Scientist: The target is an archaeal protein with a FeoA-like ferrous iron transporter domain: MMPLTIVTEGGECKVRSVRKTKTAPRLREMGFVDTAPLKVLSCNSAGVIVDLNGVRLALCRELASQIMVSC

The starting binder is a nanobody, numbered sequentially along its chain: QVQLQESGGGLVQAGGSLRLSCTYSGQISSIDRIGWFRQAPGKERETVATIFLELGILQYADAVKGRFTISRDNAKDTVYLEMNSLKPEDTAVYYCASNSSYSLYSTNFNWGQGTQVTVSS

Co-folded model of the target and the binder:
Amino acid sequence: MMPLTIVTEGGECKVRSVRKTKTAPRLREMGFVDTAPLKVLSCNSAGVIVDLNGVRLALCRELASQIMVSC
Amino acid sequence: QVQLQESGGGLVQAGGSLRLSCTYSGQISSIDRIGWFRQAPGKERETVATIFLELGILQYADAVKGRFTISRDNAKDTVYLEMNSLKPEDTAVYYCASNSSYSLYSTNFNWGQGTQVTVSS
């Protein structure tokens, strides 16, 4: 289990959890929930672009670091 | 209730740039996200870009990725769509809309009246 920010581009993962922060409930409501399929489309210093369950989302690195995945 | 007003539409040459504005008012603390949508004649309305206000997460349609930027100014209760490298196929009525539901599948949007963008070759 690793933070989203260290996943190699093209990585096909499943969400495992989100860190216990004030943003965690909203992240779960957006679909960052256990077993949700997630593919890393781009990862750089500006942020991470993912395909979450077919939806493309851009997250800053701070927010992306709160999402734990298994690949 | 949330009210939205679009502005900044107009006629622009291909390759040009335009910035749309969406000012929102009313029960603005309840807004989860604001999106830009567009509808060309004879086509279905489609999502262009979305900003999730609390998290700052951005979503873009593939057709506009890299050319359009959604942003907001909290002090002015305004969301912007900066459109660069415009193409004739970007010609449409552009709508701003808000959704107060946390569910990504909710279609319960409050819509603005729309602003025309015309891109000439």

What does the site look like?

Colleague: The target offers helical residues T23, R26, L27, E29, M30 and L63, strand residues L52, V55, R56, L57, A58 and L59, and N53 in a loop. That makes a largely hydrophobic surface with a few polar and charged groups. All structures and binding effects here are predicted by computation, not measured in a laboratory. Each step is compared with the template, the best design so far. Initially that is the starting nanobody, which has no reliable docked position.

Scientist: What does F52->M do in the binder's CDR2?

Colleague: It is predicted to be harmful. A flexible side chain replaces an aromatic ring, but neither version docks convincingly, so contacts can't explain the difference.

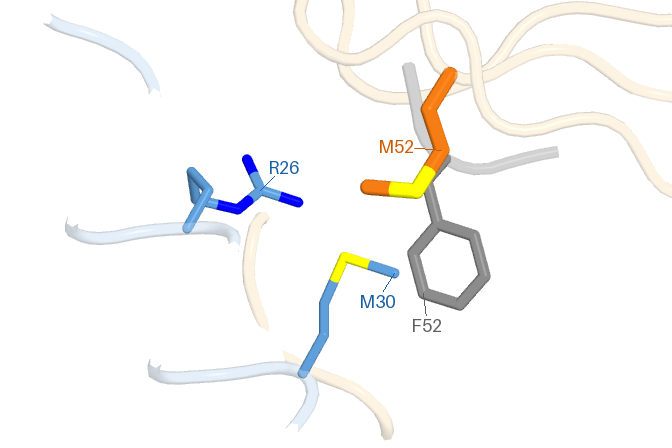
F52->M near target R26 and M30, with the old side chain gray, the new one orange and target residues blue. These views use one predicted model apiece and draw its polar contacts as dashes; the text counts only contacts that most of the models share.

Scientist: And F52->L/L104->W, in CDR2 and CDR3?

Colleague: The calculation disfavors the pair. One hydrophobic side chain shrinks and another grows, and the binder's placement remains uncertain. Neither mutation can be singled out.

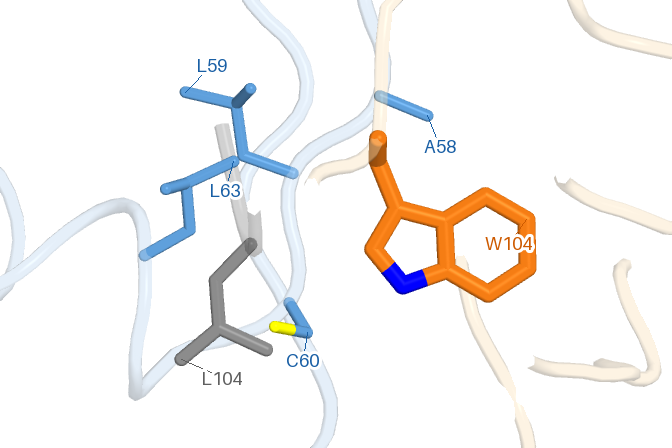
L104->W near target A58, L59, C60 and L63, with the old binder laid onto the new pose.

Scientist: What about D32->K/F109->W, in CDR1 and CDR3?

Colleague: That is expected to help greatly, and it becomes the template. The binder now adopts a well-defined pose, with CDR2 and CDR3 against the hydrophobic surface. Yet neither new residue touches the target consistently. The charge reversal or the larger ring may act indirectly, perhaps through loop shape, and their contributions can't be separated.

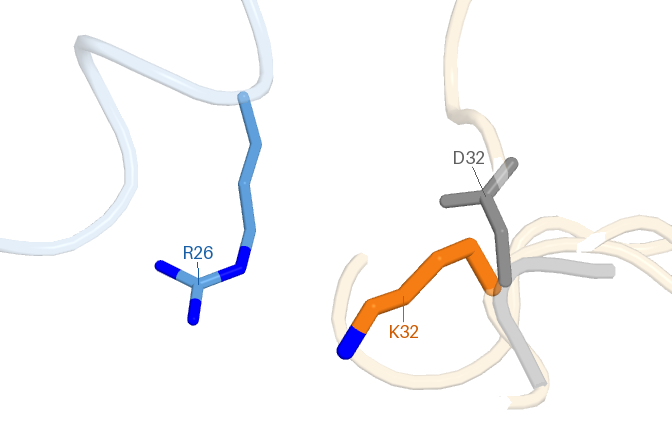
D32->K near target R26.

Scientist: How does L55->Y fare in CDR2?

Colleague: It is predicted to be very damaging. The binder's leucine rests against target T23, R26 and M30, and with tyrosine the defined pose is lost. I infer that a long, rigid ring fits poorly against this helix.

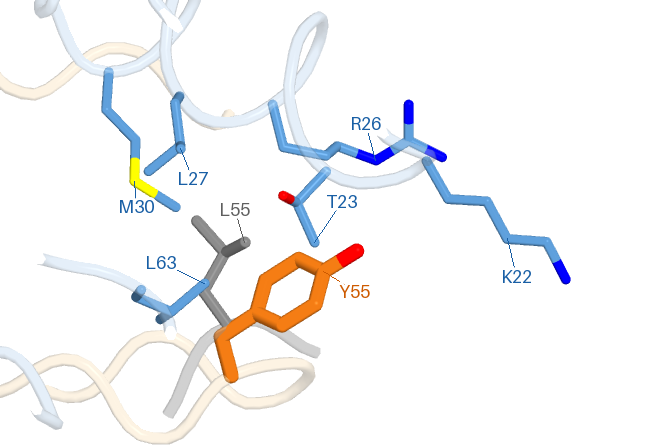
L55->Y near target T23, R26, L27, M30 and L63.

Scientist: Suppose CDR2 and CDR3 take I57->D/L104->R.

Colleague: That is strongly disfavored by the calculation. Binder I57 lies against target M30, L57, L59 and L63, while binder L104 covers target M30, V55 and L57. The variant has no dependable placement. Burying charges among such nonpolar groups probably costs too much in lost hydration, though either mutation could be responsible.

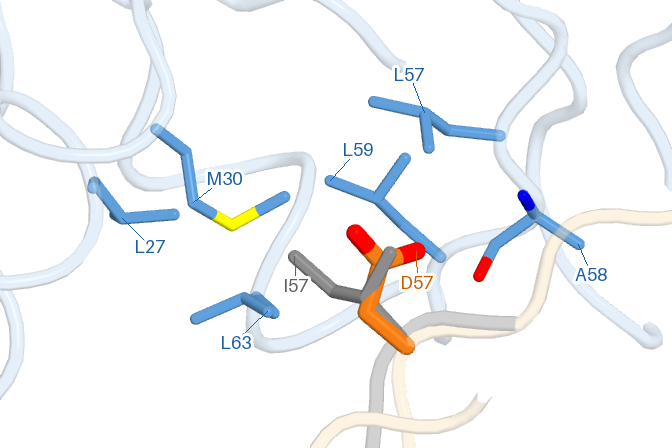
I57->D near target M30, L57, L59 and L63, with the variant laid onto the earlier pose.

Scientist: And L55->F/L58->F, both in CDR2?

Colleague: They are expected to hurt badly. In the template, binder L55 meets the target helix, and binder L58 forms a backbone-to-backbone hydrogen bond with target A58. With both phenylalanines, docking becomes uncertain. This fits the idea that position 55 dislikes rings even without a hydroxyl, but position 58 may contribute too.

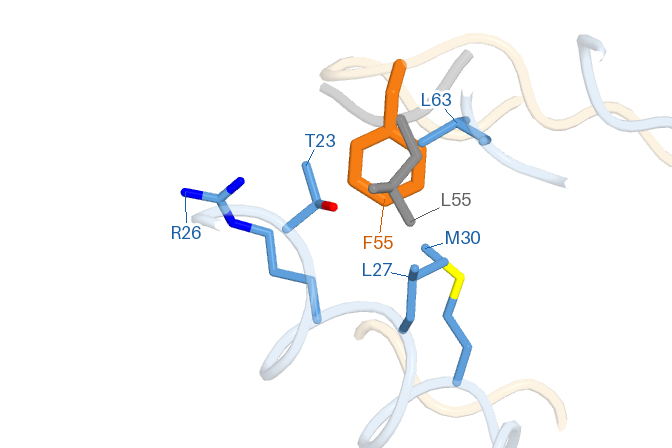
L55->F near target T23, R26, L27, M30 and L63.

Scientist: What happens with R33->N in CDR1?

Colleague: It is predicted to be tolerated, with essentially no change. Neither side chain keeps contact with the target, so the positive charge seems dispensable. The template retains R33.

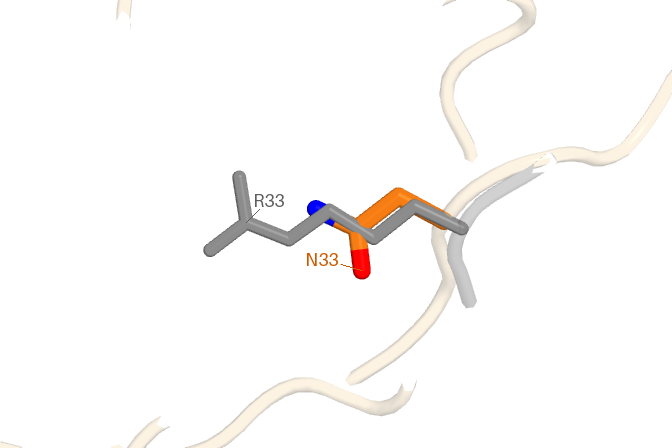
R33->N, with no target residue close enough to draw.

Scientist: How about F52->R/G56->L in CDR2?

Colleague: The pair is predicted to be very harmful. Binder F52 leans on target M30, and binder G56 just grazes target A58. Afterward the binder has no settled position. Arginine may be a poor partner for methionine, or the loop may need glycine's small size and backbone freedom.

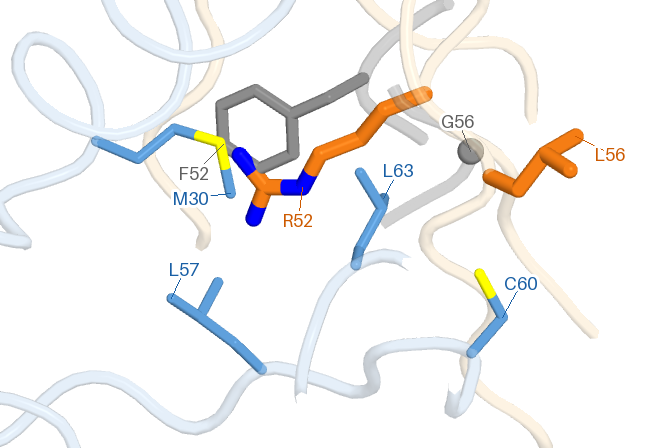
F52->R/G56->L near target M30, L57, C60 and L63.

Scientist: And I57->G/L104->F?

Colleague: The calculation strongly disfavors them, and the pose again becomes unreliable. Glycine removes the side chain that reaches target M30, L57, L59 and L63, while phenylalanine adds bulk where leucine meets target M30, V55 and L57. A cavity, crowding or both could account for it.

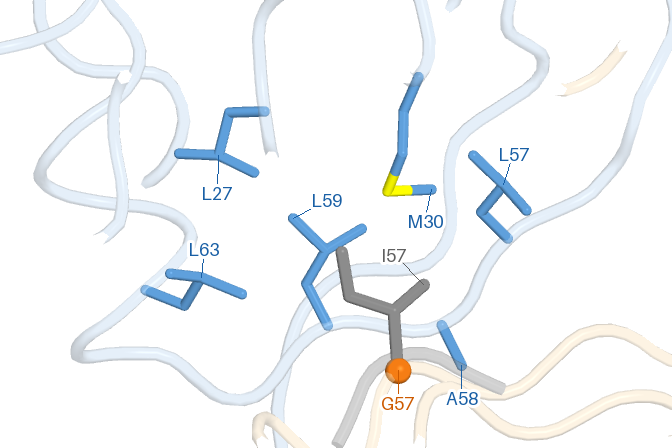
I57->G near target M30, L57, L59 and L63, with the variant laid onto the earlier pose.

Scientist: What comes of S103->G/Y105->F in CDR3?

Colleague: This step is predicted to be advantageous, and both mutations enter the template. Binder S103 only brushes target E29 and M30, and glycine brushes just E29. Binder Y105 hydrogen-bonds to target N53, whereas phenylalanine packs against target N53 and V55. Binder L104 also gains contact with target L52. The loop may be settling more snugly onto the hydrophobic surface, but this step alone can't apportion the credit.

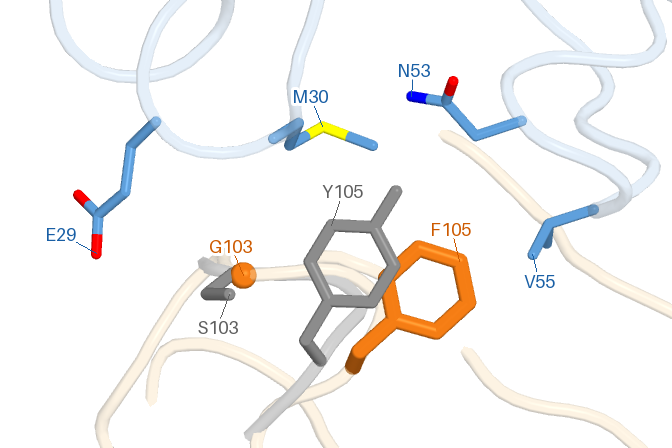
S103->G/Y105->F near target E29, M30, N53 and V55.

Scientist: What about I28->T/N99->S, in CDR1 and CDR3?

Colleague: They are expected to hurt. Neither position has a lasting target contact before or after. Binder Q59 picks up target L57, and binder K65 picks up target R56, so added contacts don't guarantee a better prediction. The cause isn't evident at the interface.

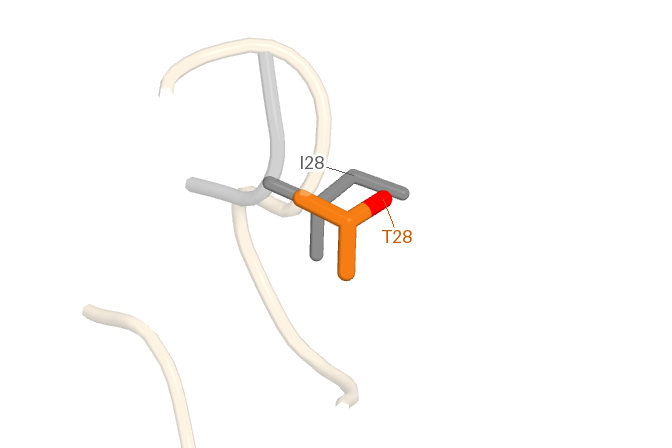
I28->T, with no target residue close enough to draw.

Scientist: And F105->Y on its own?

Colleague: It is disfavored by the calculation. The tyrosine still touches target V55, and it trades packing on target N53 for a hydrogen bond to that residue's backbone. This isolates a preference for phenylalanine at binder position 105. Perhaps the bond doesn't repay the cost of pulling a hydroxyl away from water.

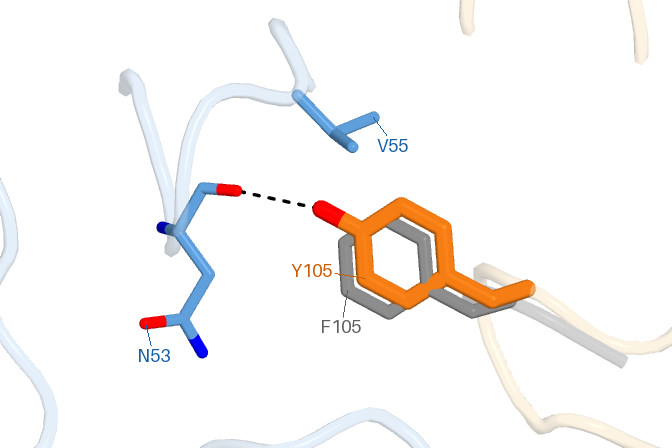
F105->Y near target N53 and V55.

Scientist: How does Y102->K do in CDR3?

Colleague: It is expected to hurt severely. Binder Y102 lies across target R26, E29 and M30 and makes a backbone hydrogen bond to E29. Lysine holds no steady contact, despite the acidic partner on offer. Binder L55 also loses target M30, and binder L104 loses target L52 and L57, although binder Q59 and K65 gain contacts with target L57 and R56. The ring appears to brace the surrounding interface.

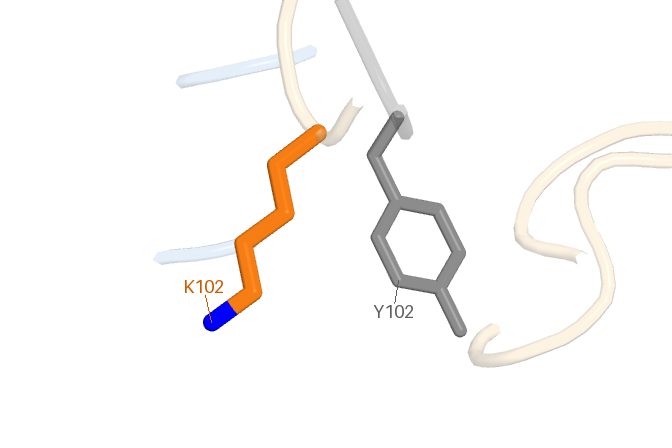
Y102->K, with the old binder laid onto the new pose and no target residue close enough to draw.

Scientist: What about E54->D/N99->S, in CDR2 and CDR3?

Colleague: That is predicted to be harmful. Binder E54 packs against target R26 and forms a salt bridge with it, while the shorter aspartate hardly reaches it. Binder position 99 stays off the target, and binder Q59 gains target L57. The missing bridge is a plausible cause, but N99->S appears in the earlier disfavored pair with I28->T and could share the blame.

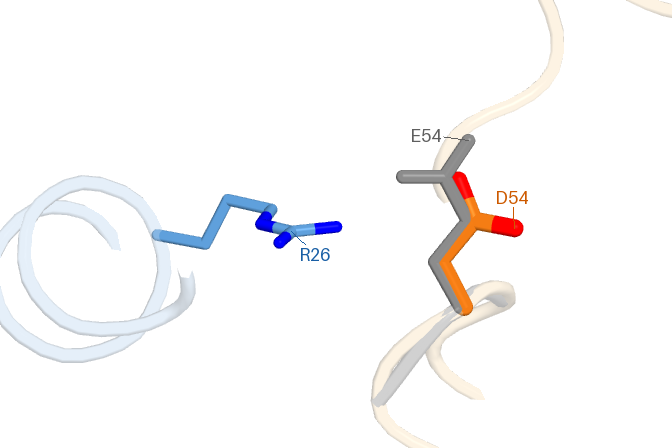
E54->D near target R26.

Scientist: And L58->T/Y102->F?

Colleague: The calculation disfavors this pair. Threonine at binder position 58 keeps the backbone bond to target A58, which needs no particular side chain. Phenylalanine at 102 still covers target R26 and M30 but loses both the packing and the hydrogen bond with target E29. Binder L104 loses target L52 as well. That points toward tyrosine at 102, without clearing the threonine.

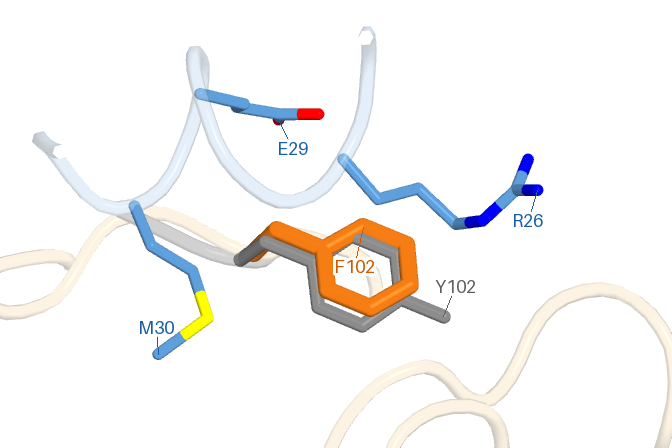
Y102->F near target R26, E29 and M30.

Scientist: What does F52->I/G103->S give?

Colleague: It is predicted to be highly damaging. Isoleucine still meets target M30, and serine lightly touches M30 in addition to target E29. The larger changes are nearby: binder Y102 gains a hydrogen bond to target R26 but loses its backbone bond to E29, binder L55 loses M30, and binder L104 loses target L52. Either mutation could be shifting how the loops sit.

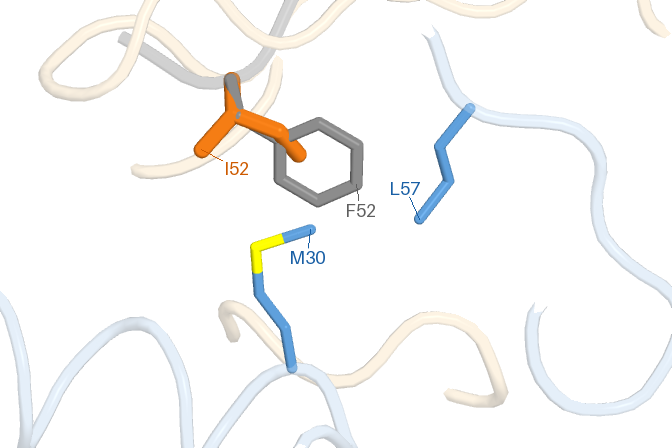
F52->I near target M30 and L57.

Scientist: How about I57->L in CDR2?

Colleague: It is expected to hurt a great deal. The binder's new leucine touches the same target residues as isoleucine, M30, L57, L59 and L63, and binder F52 even gains target L57. The contacts don't explain the loss. Isoleucine branches closer to the backbone, which may suit the pocket or the local backbone shape better.

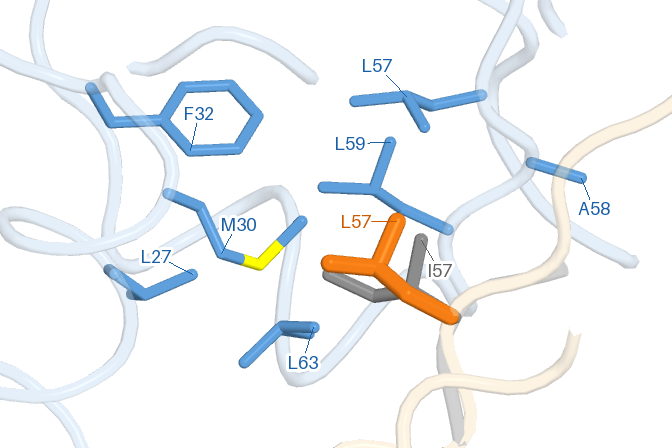
I57->L near target L27, M30, L57, L59 and L63.

Scientist: And K32->G in CDR1?

Colleague: That is predicted to be helpful, and it joins the template. Lysine has no stable target contact, and glycine only skims target R26. However, binder S29 and S100 both gain backbone hydrogen bonds to R26, while binder L55 gives up target M30. Removing a long, positive side chain may let the arginine approach these loops. Evidently position 32 doesn't need lysine.

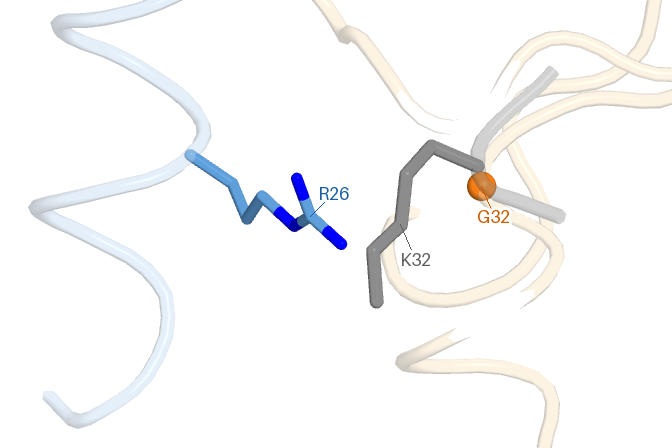
K32->G near target R26.

Scientist: What happens with Y102->G/G103->N?

Colleague: It is strongly disfavored by the calculation. Without the ring, binder position 102 makes only glancing contact with target R26, E29 and M30, and its backbone bond to E29 disappears. Asparagine at 103 grazes E29 just as glycine does. Losing the tyrosine is the likelier cause, given the lysine result, though this step doesn't isolate it.

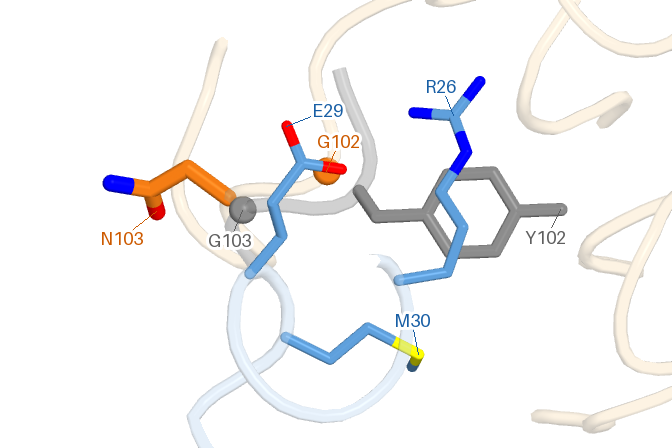
Y102->G/G103->N near target R26, E29 and M30.

Scientist: Which design comes out best overall?

Colleague: The template from the K32->G step. Relative to the start it carries D32->G/S103->G/Y105->F/F109->W, has a confidently modelled interface and is very strongly favored by the calculation. Its sequence is: QVQLQESGGGLVQAGGSLRLSCTYSGQISSIGRIGWFRQAPGKERETVATIFLELGILQYADAVKGRFTISRDNAKDTVYLEMNSLKPEDTAVYYCASNSSYGLFSTNWNWGQGTQVTVSS

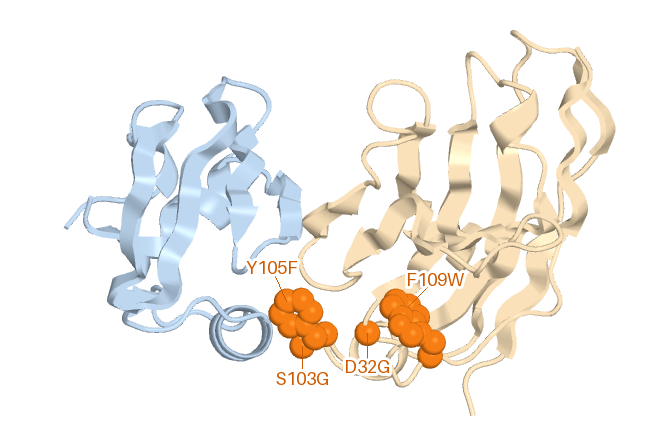
The final complex, with the target pale blue, the binder pale orange and side chains that differ from the start as orange spheres.

Scientist: So what does this target want from a binder?

Colleague: The predictions favor a closely fitted hydrophobic center. In CDR2, that means F52 on target M30, L55 against target T23, R26, L27 and L63, and isoleucine specifically at 57, against target M30, L57, L59 and L63. In CDR3, L104 covers target M30, L52, V55 and L57, and phenylalanine is preferred to tyrosine at 105, beside target N53 and V55. The evidence for L55, I57 and F105 comes from single mutations, while that for L104 comes only from pairs.

Around that center, they favor tyrosine at binder position 102, spanning target R26, E29 and M30. Target R26 also takes a salt bridge from binder E54 and backbone hydrogen bonds from binder S29 and S100, with glycine at 32 apparently making room. Along the target's strand, binder L58 pairs with the backbone of A58, and binder Q59 rests on V55. Framework D62 forms a salt bridge with target R56, although binder K65 puts a like charge nearby.

The predictions argue against charges in the hydrophobic center, aromatic rings at binder position 55, removing the ring at 102 and shortening the acid at 54, though several of those warnings rest on paired mutations. Even a conservative swap can be costly at this site, and an extra contact or hydrogen bond is no assurance of better predicted binding.